# A nanobody on the helix-and-strand face of ribosome-binding factor A

## The covered surface

The nanobody covers a mixed patch of ribosome-binding factor A from the Terrabacteria group. One side of the patch is helical and carries both positive and negative charges. The other is a strand edge with an acidic residue, and the loops between them add greasy and aromatic side chains. A binder here has to satisfy charge and cover hydrophobic surface at the same time.

Target sequence: MAYGKAHLEAQLKRALAEEIQALEDPRLFLLTVEAVRLSKDGSVLSVYVEAFREEEGALRALSRAERRLVAALARRVRMRRLPRLEFLPWRASPA

Starting nanobody sequence: EVQLVESGGGVVQPGGSLRLSCVASRIILGNSPTAWYRQTPGNQRDWLATIRPSGSTYYADSVKGRFTVSRDNAKNTVYLQMNSLRPEDTALYYCRDMVYLYWGQGTLVTVSS

Here is the predicted structure of the unmutated complex.
């Protein structure tokens, strides 16, 4: 049933958005997490973001923080396995 | 349901001042960053200022020194004090919660002689 996956994705999105802002990284202050999608095997979390300025710098900062962000998600959300994070511009998301 | 309501807009002369308010229901503004944006017809919304839960504030270069963002936690309200207003500041002004992604409906500021 897709109900459970959508709920999990909502939990992950909220937790990730909060943890990104908790980094207190100025490159991420204008960044929002618009959606997340977990792969079927749970190995990859696609994170769709919007940055109002300096998109490349924001994406690099997120990539450098990946391990910290995954650890933070693991403390807050029960998952079958720990995913890798793939950060993508919101405009690239499926509808 | 979560609601953000902006107020305080109006018509002012160049050089004048206005204070905008953003009050929230069902979320606590002090728990996530709150940002102010503005929009003119045919253009994208421009970021102006952010106040973070810590109280730290950040400003776009175009408004730095003229605008001040602040928060009153007791009233669950974020303010934008706008001084030395120019005709170019004429716009619809929005507040936004940067974690839960809610927008207000906007309040209109017109700066004209």

Everything below, structures and outcomes alike, was computed; none of it was measured in an assay. Residues are numbered sequentially along each chain, not by an antibody scheme.

In the starting model, the binder's CDR3 did much of the work. Its Arg96 formed a salt bridge with target Glu34, Met98 lay on Leu30, Val99 on Ala17 and Glu18, Tyr100 on Arg14, and Leu101 on Thr32 and Glu34. From CDR2, Arg52 paired with Glu24, hydrogen-bonded to Gln21 and covered Phe29, which Tyr58 also touched. Pro33 in CDR1 met Gln21, while framework residues Tyr37 and Trp47 rested on Phe52 and Leu30.

## CDR3 across helix and strand

Step 1 combined two CDR3 replacements: valine 99 to leucine and leucine 101 to glycine. Val99 had been lying against Ala17 and Glu18 on the helix, and Leu101 against Thr32 and Glu34 on the strand.

The pair was predicted to bind more tightly and became the best design so far. Leu99 now reached Glu18 and Gln21, and Tyr100 gained contact with Glu18, while Gly101 held nothing steadily. Leucine's larger hydrophobic side chain may have helped on the helix, but the two replacements were not separated.

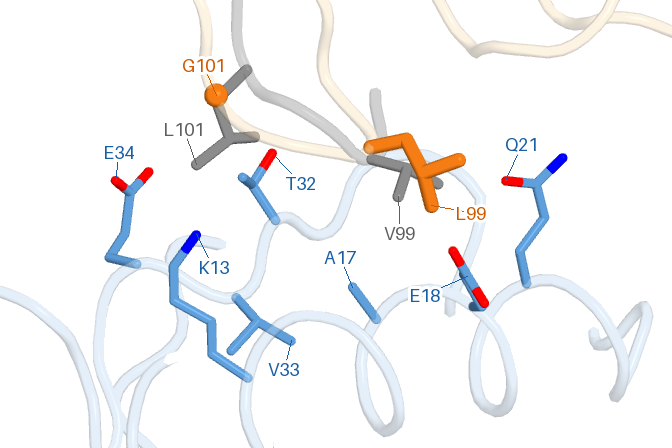
Close-up of valine 99 to leucine and leucine 101 to glycine, near target residues Lys13, Ala17, Glu18, Gln21, Thr32, Val33 and Glu34, with the old side chains gray, the new ones orange and the target's residues blue. Each close-up shows one of several predicted models, with close polar atoms joined by dashes; the text follows the consensus of the predictions, so the two can differ.

Step 2 took arginine 96 to histidine and tyrosine 100 to phenylalanine. Arg96 held the salt bridge with Glu34; Tyr100 lay on Arg14 and Glu18 and hydrogen-bonded to Glu18.

This version was predicted to bind more weakly, so it was set aside. His96 made only slight contact with Thr32 and Glu34. Phe100 stayed on Arg14, and its backbone bonded to Lys13, but the link to Glu18 was gone. Phenylalanine lacks tyrosine's hydroxyl, so losing that polar contact, together with the salt bridge, probably contributed.

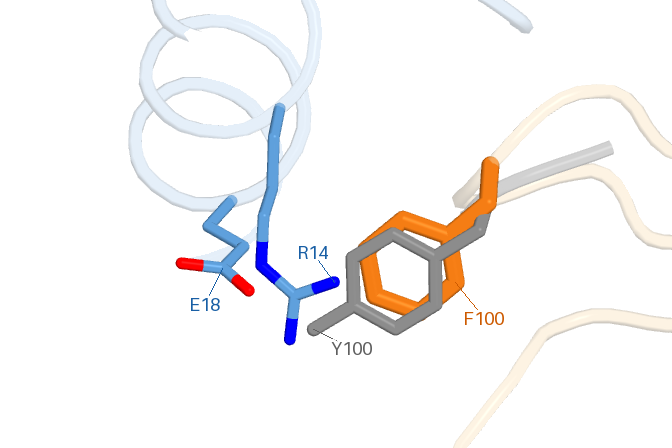
Close-up of tyrosine 100 to phenylalanine, near target residues Arg14 and Glu18.

## CDR2 and CDR3 side by side

Step 3 made three replacements: arginine 52 to leucine in CDR2, and leucine 99 to proline and tyrosine 102 to tryptophan in CDR3. Arg52 now covered Phe29, Leu99 sat on Glu18 and Gln21, and Tyr102 had no steady contact with the target.

The triple change was predicted to bind far more weakly, and the best design so far stood. The model could not place the variant reliably, so its contacts cannot be read. Proline restricts the backbone, which may have disturbed CDR3, though any of the three could be responsible.

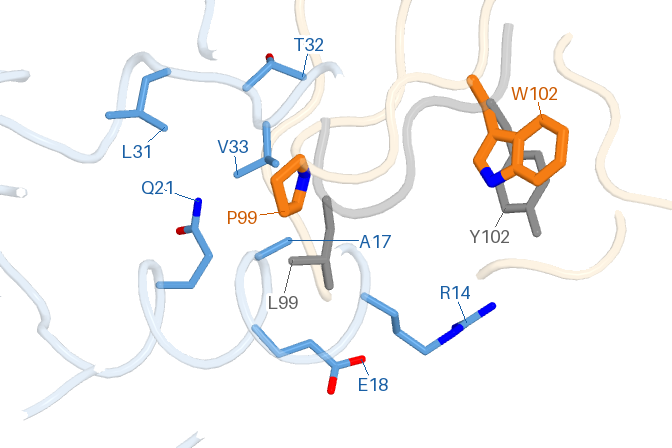
Close-up of leucine 99 to proline and tyrosine 102 to tryptophan, near target residues Arg14, Ala17, Glu18, Gln21, Leu31, Thr32 and Val33.

Step 4 replaced proline 53 with glutamine, arginine 96 with asparagine, and tyrosine 102 with aspartate. Of the three, only Arg96 had a steady partner, Glu34.

The result was predicted to bind more weakly and was not kept. None of the new side chains held the target steadily, although the backbone of Tyr59 gained a hydrogen bond to Arg53. Asparagine is neutral and cannot replace arginine's charge pairing with Glu34, a likely part of the loss.

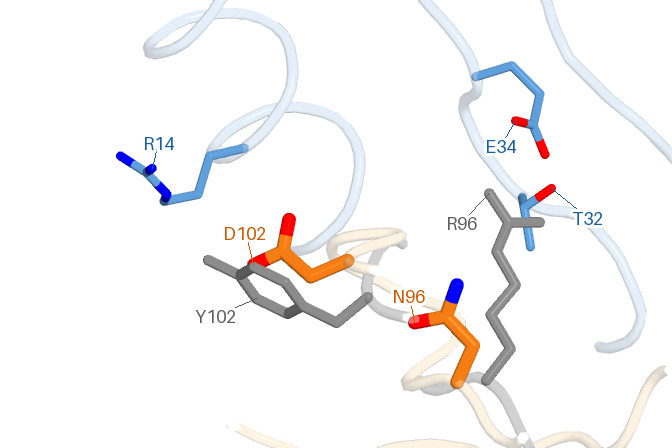
Close-up of arginine 96 to asparagine and tyrosine 102 to aspartate, near target residues Arg14, Thr32 and Glu34.

Step 5 stayed in CDR2, with arginine 52 to aspartate and tyrosine 59 to tryptophan. Arg52 lay over Phe29, and Tyr59 made slight contact with Arg53.

Binding was predicted to be weaker, and the earlier design was retained. New backbone hydrogen bonds appeared from Trp59 to Arg53, Asn31 to Gln21 and Met98 to Thr32, but Pro33 left Gln21. Asp52 only grazed Phe29; its shorter side chain offers less cover, which may have outweighed the gains.

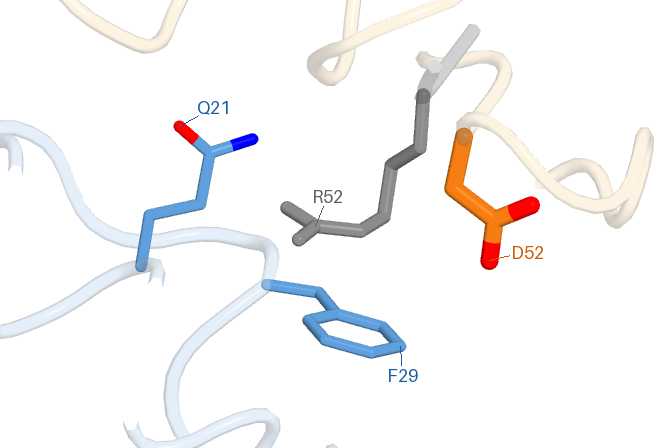
Close-up of arginine 52 to aspartate, near target residues Gln21 and Phe29.

Step 6 paired tyrosine 59 to arginine with leucine 99 to phenylalanine. The old residues were the lightly placed Tyr59 beside Arg53 and Leu99 on Glu18 and Gln21.

This pair, too, was predicted to bind more weakly and was dropped. Phe99 kept both of leucine's contacts, and the backbone of Arg59 bonded to Arg53, but Tyr100 no longer lay against Glu18. Arginine 59 also placed a positive charge near the target's own arginine, a plausible cost.

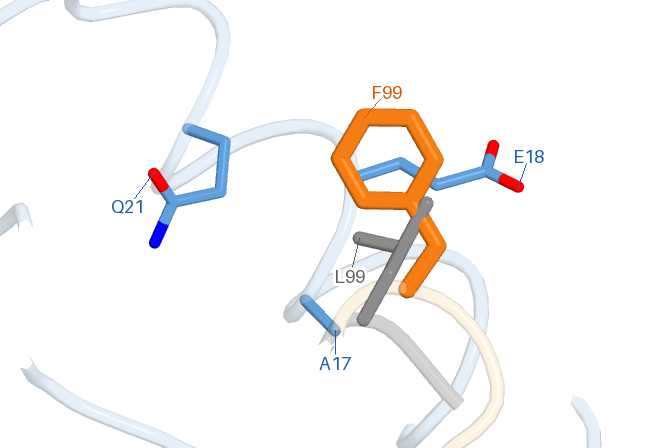
Close-up of leucine 99 to phenylalanine, near target residues Ala17, Glu18 and Gln21.

## CDR1 beside glutamine 21

Step 7 moved to CDR1: isoleucine 28 to threonine, asparagine 31 to serine, and serine 32 to valine. None of the three original residues touched the target steadily.

The trio was predicted to bind far more tightly and became the best design so far. The backbone of Ser31 now bonded to Gln21, which Val32 touched lightly; Thr28 remained out of contact. Backbone hydrogen bonds also formed from Tyr59 to Arg53 and from Met98 to Thr32, while Pro33 loosened from Gln21. The added hydrogen bonds may explain some of the gain, but they do not show which replacement mattered.

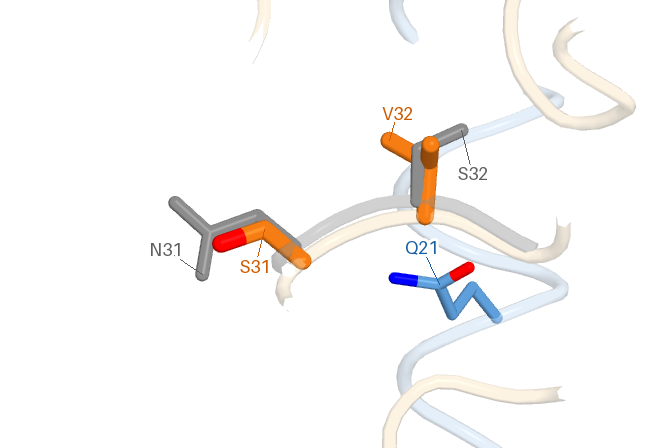
Close-up of asparagine 31 to serine and serine 32 to valine, near target residue Gln21.

Step 8 replaced proline 33 with phenylalanine, tyrosine 58 with lysine, and tyrosine 59 with arginine. Pro33 touched Gln21 lightly, Tyr58 lay on Leu30, and the backbone of Tyr59 bonded to Arg53.

The combination was predicted to bind far more weakly and went no further. No dependable placement emerged, so the new contacts are unknown. Two added positive charges close to Arg53 could be unfavorable, but the bulkier Phe33 may also have played a part.

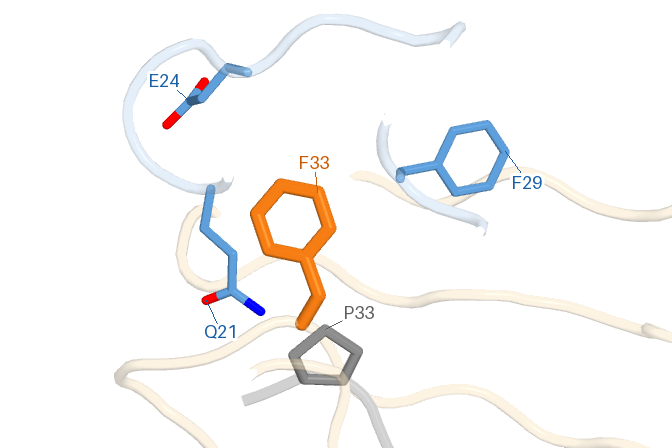
Close-up of proline 33 to phenylalanine, near target residues Gln21, Glu24 and Phe29.

## CDR3 and its neighbors

Step 9 changed leucine 99 to methionine and tyrosine 100 to lysine. Leu99 by now covered Ala17, Glu18 and Gln21, while Tyr100 lay on Arg14 and Glu18 and hydrogen-bonded to Glu18.

Predicted binding was far weaker, leaving the best design so far in place. Met99 kept all three contacts, and Arg52 gained a hydrogen bond to Gln21. Lys100, however, sat against Arg14 and lost Glu18, and the backbone bond from Met98 to Thr32 disappeared. Placing two positive charges together is the likeliest problem.

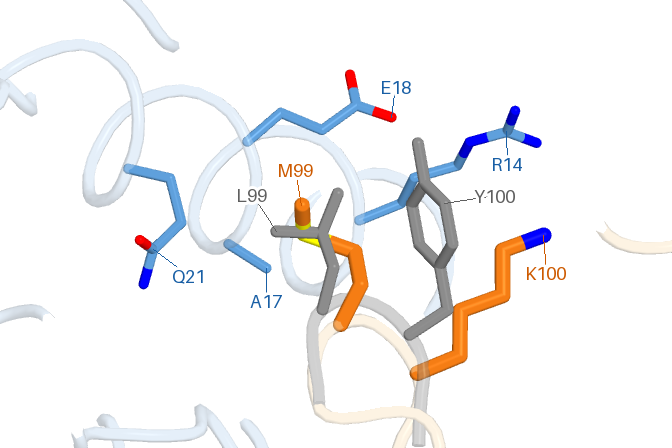
Close-up of leucine 99 to methionine and tyrosine 100 to lysine, near target residues Arg14, Ala17, Glu18 and Gln21.

Step 10 brought serine 31 to aspartate, valine 32 to serine, and leucine 99 to aspartate. Ser31 bonded to Gln21 through its backbone, Val32 touched the same residue lightly, and Leu99 covered Ala17, Glu18 and Gln21.

The variant was predicted to bind far more weakly and was discarded, with no trustworthy placement to inspect. Asp99 would trade a hydrophobic side chain for a negative charge near Glu18, a probable source of repulsion, though the CDR1 replacements could have added to the loss.

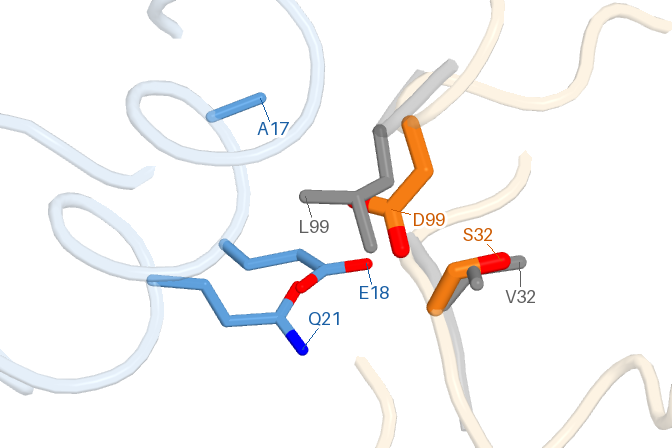
Close-up of leucine 99 to aspartate and valine 32 to serine, with the variant laid onto the earlier design's pose, near target residues Ala17, Glu18 and Gln21.

Step 11 joined threonine 50 to tryptophan in CDR2 with arginine 96 to glutamine in CDR3. Thr50 rested on Leu30, and Arg96 held its salt bridge with Glu34.

Together they were predicted to bind far more weakly, and neither was carried forward. Again the model gave no reliable placement. Neutral glutamine cannot form arginine's salt bridge, which may account for part of the drop; the much larger Trp50 is another candidate.

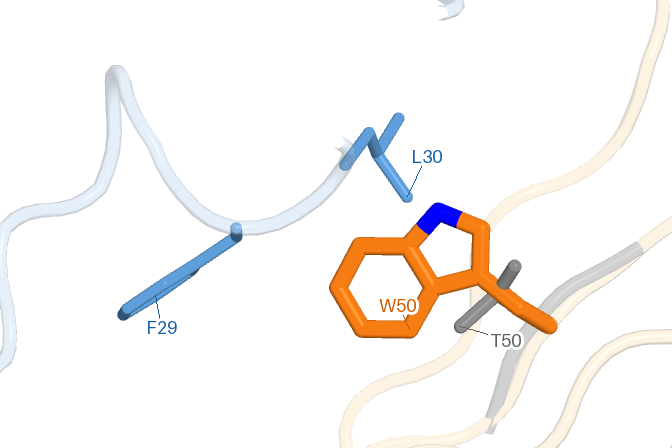
Close-up of threonine 50 to tryptophan, with the variant laid onto the earlier design's pose, near target residues Phe29 and Leu30.

## Three loops on one patch

Step 12 replaced serine 31 with valine and glycine 101 with leucine. Ser31 used its backbone to bond to Gln21; Gly101 had no steady contact.

The pair was predicted to bind more tightly, making it the best design so far. Val31 preserved the backbone bond, and Leu101 covered Thr32 and Glu34, although Met98 lost its backbone bond to Thr32. Leucine supplies a hydrophobic side chain that glycine lacks, a reasonable explanation. Still, glycine 101 had been part of the improved pair in Step 1, so the surroundings seem to matter.

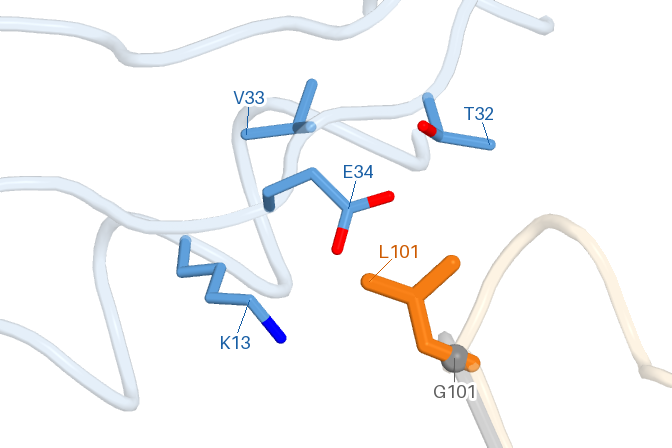
Close-up of glycine 101 to leucine, near target residues Lys13, Thr32, Val33 and Glu34.

Step 13 set arginine 52 to glutamine alongside tyrosine 58 to valine. Arg52 covered Phe29 and hydrogen-bonded to its backbone, and Tyr58 lay on Leu30.

Predicted binding was far weaker, so both were rejected. Yet Gln52 and Val58 kept the listed contacts of the residues they replaced, so contacts alone do not explain the size of the loss. Lost charge at 52 and a lost aromatic ring at 58 are possible contributors.

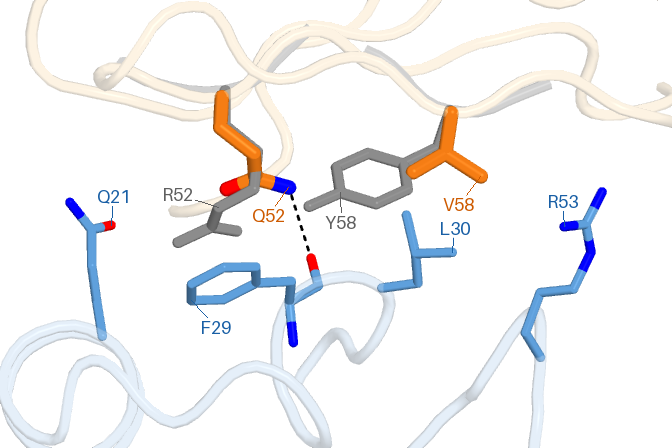
Close-up of arginine 52 to glutamine and tyrosine 58 to valine, near target residues Gln21, Phe29, Leu30 and Arg53.

Step 14 changed valine 31 to threonine and methionine 98 to asparagine. Val31 kept its backbone bond to Gln21, while Met98 lay on Thr32 and Phe52.

Predicted binding was about the same, and the existing design was retained. Thr31 made the same backbone bond. Asn98 stayed on Thr32 but left Phe52, and Leu101 shifted from Thr32 toward Lys13. The smaller, polar asparagine offers less hydrophobic cover, but here that brought no clear net penalty.

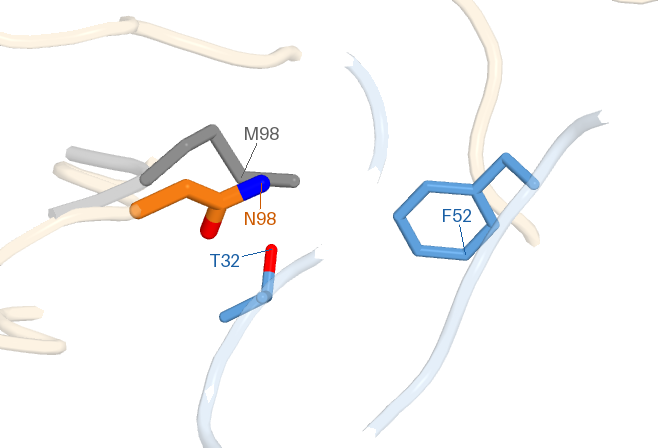
Close-up of methionine 98 to asparagine, near target residues Thr32 and Phe52.

Step 15 put histidine in place of methionine 98 and asparagine in place of tyrosine 100. Met98 covered Thr32 and Phe52; Tyr100 lay on Arg14 and Glu18, with a hydrogen bond to the latter.

This was predicted to bind far more weakly and was left behind. His98 kept both contacts, and Asn100 hydrogen-bonded to Arg14 but lost Glu18. Elsewhere, Val31 lost its backbone bond and Leu99 its contact with Gln21, despite new contacts from Arg52 to Gln21 and Tyr58 to Phe29. Asparagine's smaller side chain, without an aromatic ring, probably could not replace tyrosine's cover.

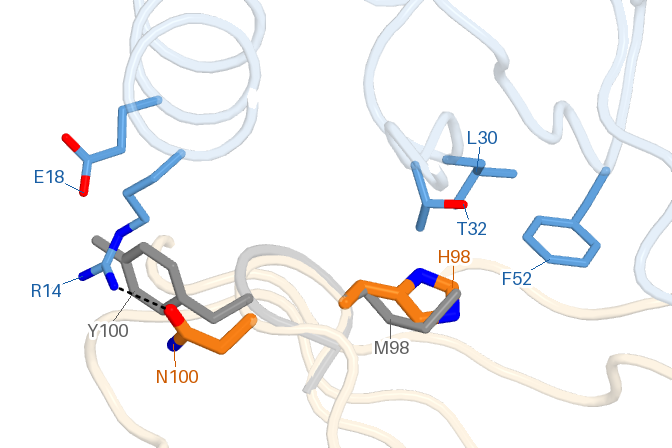
Close-up of methionine 98 to histidine and tyrosine 100 to asparagine, near target residues Arg14, Glu18, Leu30, Thr32 and Phe52.

Step 16 replaced tyrosine 58 with asparagine and arginine 96 with lysine. Tyr58 lay on Leu30, and Arg96 was paired with Glu34.

The two were predicted to bind far more weakly and were not adopted. Asn58 still met Leu30, but Lys96 made only slight contact with Glu34. Although lysine keeps the positive charge, the weaker pairing may have hurt, as may the loss of an aromatic ring at 58.

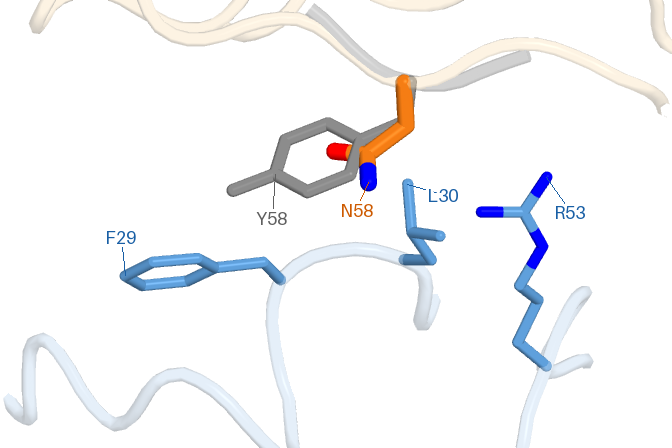
Close-up of tyrosine 58 to asparagine, near target residues Phe29, Leu30 and Arg53.

Step 17 combined tyrosine 58 to phenylalanine, arginine 96 to lysine, and tyrosine 100 to leucine. The original residues met Leu30, Glu34, and the Arg14–Glu18 pair, respectively.

The set was predicted to bind far more weakly, and the best design so far remained unchanged. The binder shifted on the target. Phe58 touched Phe29 and Leu30, and Lys96 kept a salt bridge, but Leu100 retained only a backbone bond to Lys13. Other contacts were exchanged: Val31 lost its bond to Gln21, for example, while Pro33 regained contact there. Losing Tyr100's aromatic and polar contacts is a likely factor, not an isolated cause.

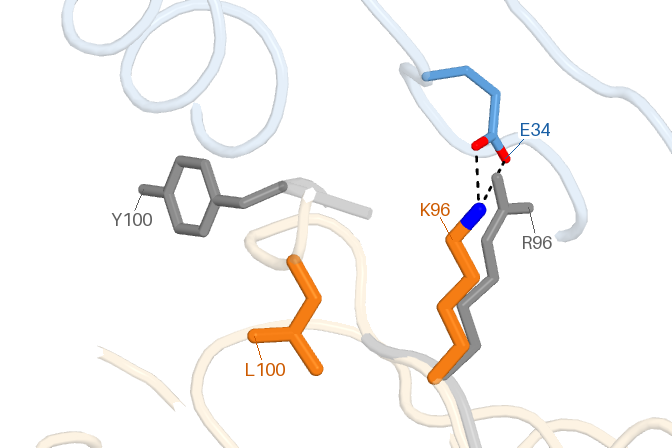
Close-up of tyrosine 100 to leucine and arginine 96 to lysine, with the old binder laid onto the new pose, near target residue Glu34.

## The final complex

The design from Step 12 finished as the overall best and was predicted to bind far more tightly than the starting nanobody. It differs from the start at four positions: Thr28, Val31, Val32 and Leu99. Leu101 is the original residue, restored.

Final nanobody sequence: EVQLVESGGGVVQPGGSLRLSCVASRITLGVVPTAWYRQTPGNQRDWLATIRPSGSTYYADSVKGRFTVSRDNAKNTVYLQMNSLRPEDTALYYCRDMLYLYWGQGTLVTVSS

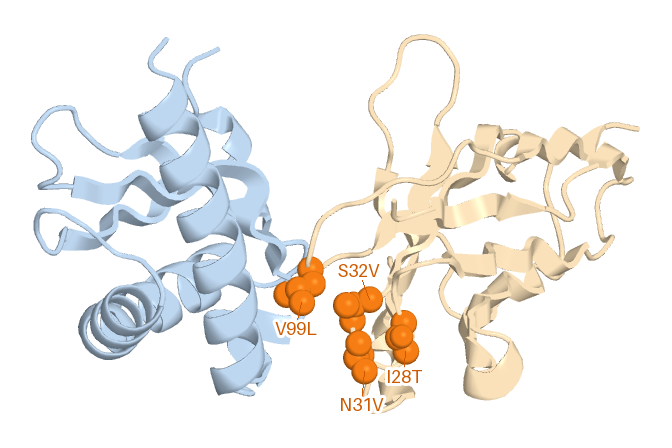
The whole final complex, with the target pale blue, the binder pale orange and the side chains that differ from the start shown as orange spheres.

## What this target wants from a binder

The predictions favor a positively charged arginine at binder position 96, facing Glu34. Histidine, asparagine, glutamine and lysine all appeared in weaker combinations, and lysine did so even when it kept the salt bridge. Position 100 favors tyrosine, which can cover Arg14 and also hydrogen-bond to Glu18. Phenylalanine, lysine, asparagine and leucine each lost that bond in weaker designs.

Against Ala17, Glu18 and Gln21, position 99 favors leucine. Proline, phenylalanine, methionine and aspartate all came in weaker sets, though methionine and phenylalanine kept contacts there, so touching the helix is not enough. Leucine at 101 suits the strand in the final setting, but glycine's earlier success leaves its value dependent on context. Position 98 looks more tolerant: asparagine came with little change, histidine with a large loss beside a changed Tyr100.

In CDR2, arginine 52 and tyrosine 58 are the favored pair around Phe29 and Leu30. Their replacements always accompanied weaker predictions, even when contacts survived. Small threonine at 50 and tyrosine at 59 also look safer than the bulky or charged alternatives tried. In CDR1, valine or threonine at 31 preserves the backbone bond to Gln21, and valine at 32 belongs to the favored set.

What to avoid, then, is extra positive charge near Arg14 or Arg53, negative charge near Glu18, and the loss of Arg96's pairing with Glu34. These are leanings rather than proofs, because every step changed more than one residue and no single replacement was tested alone.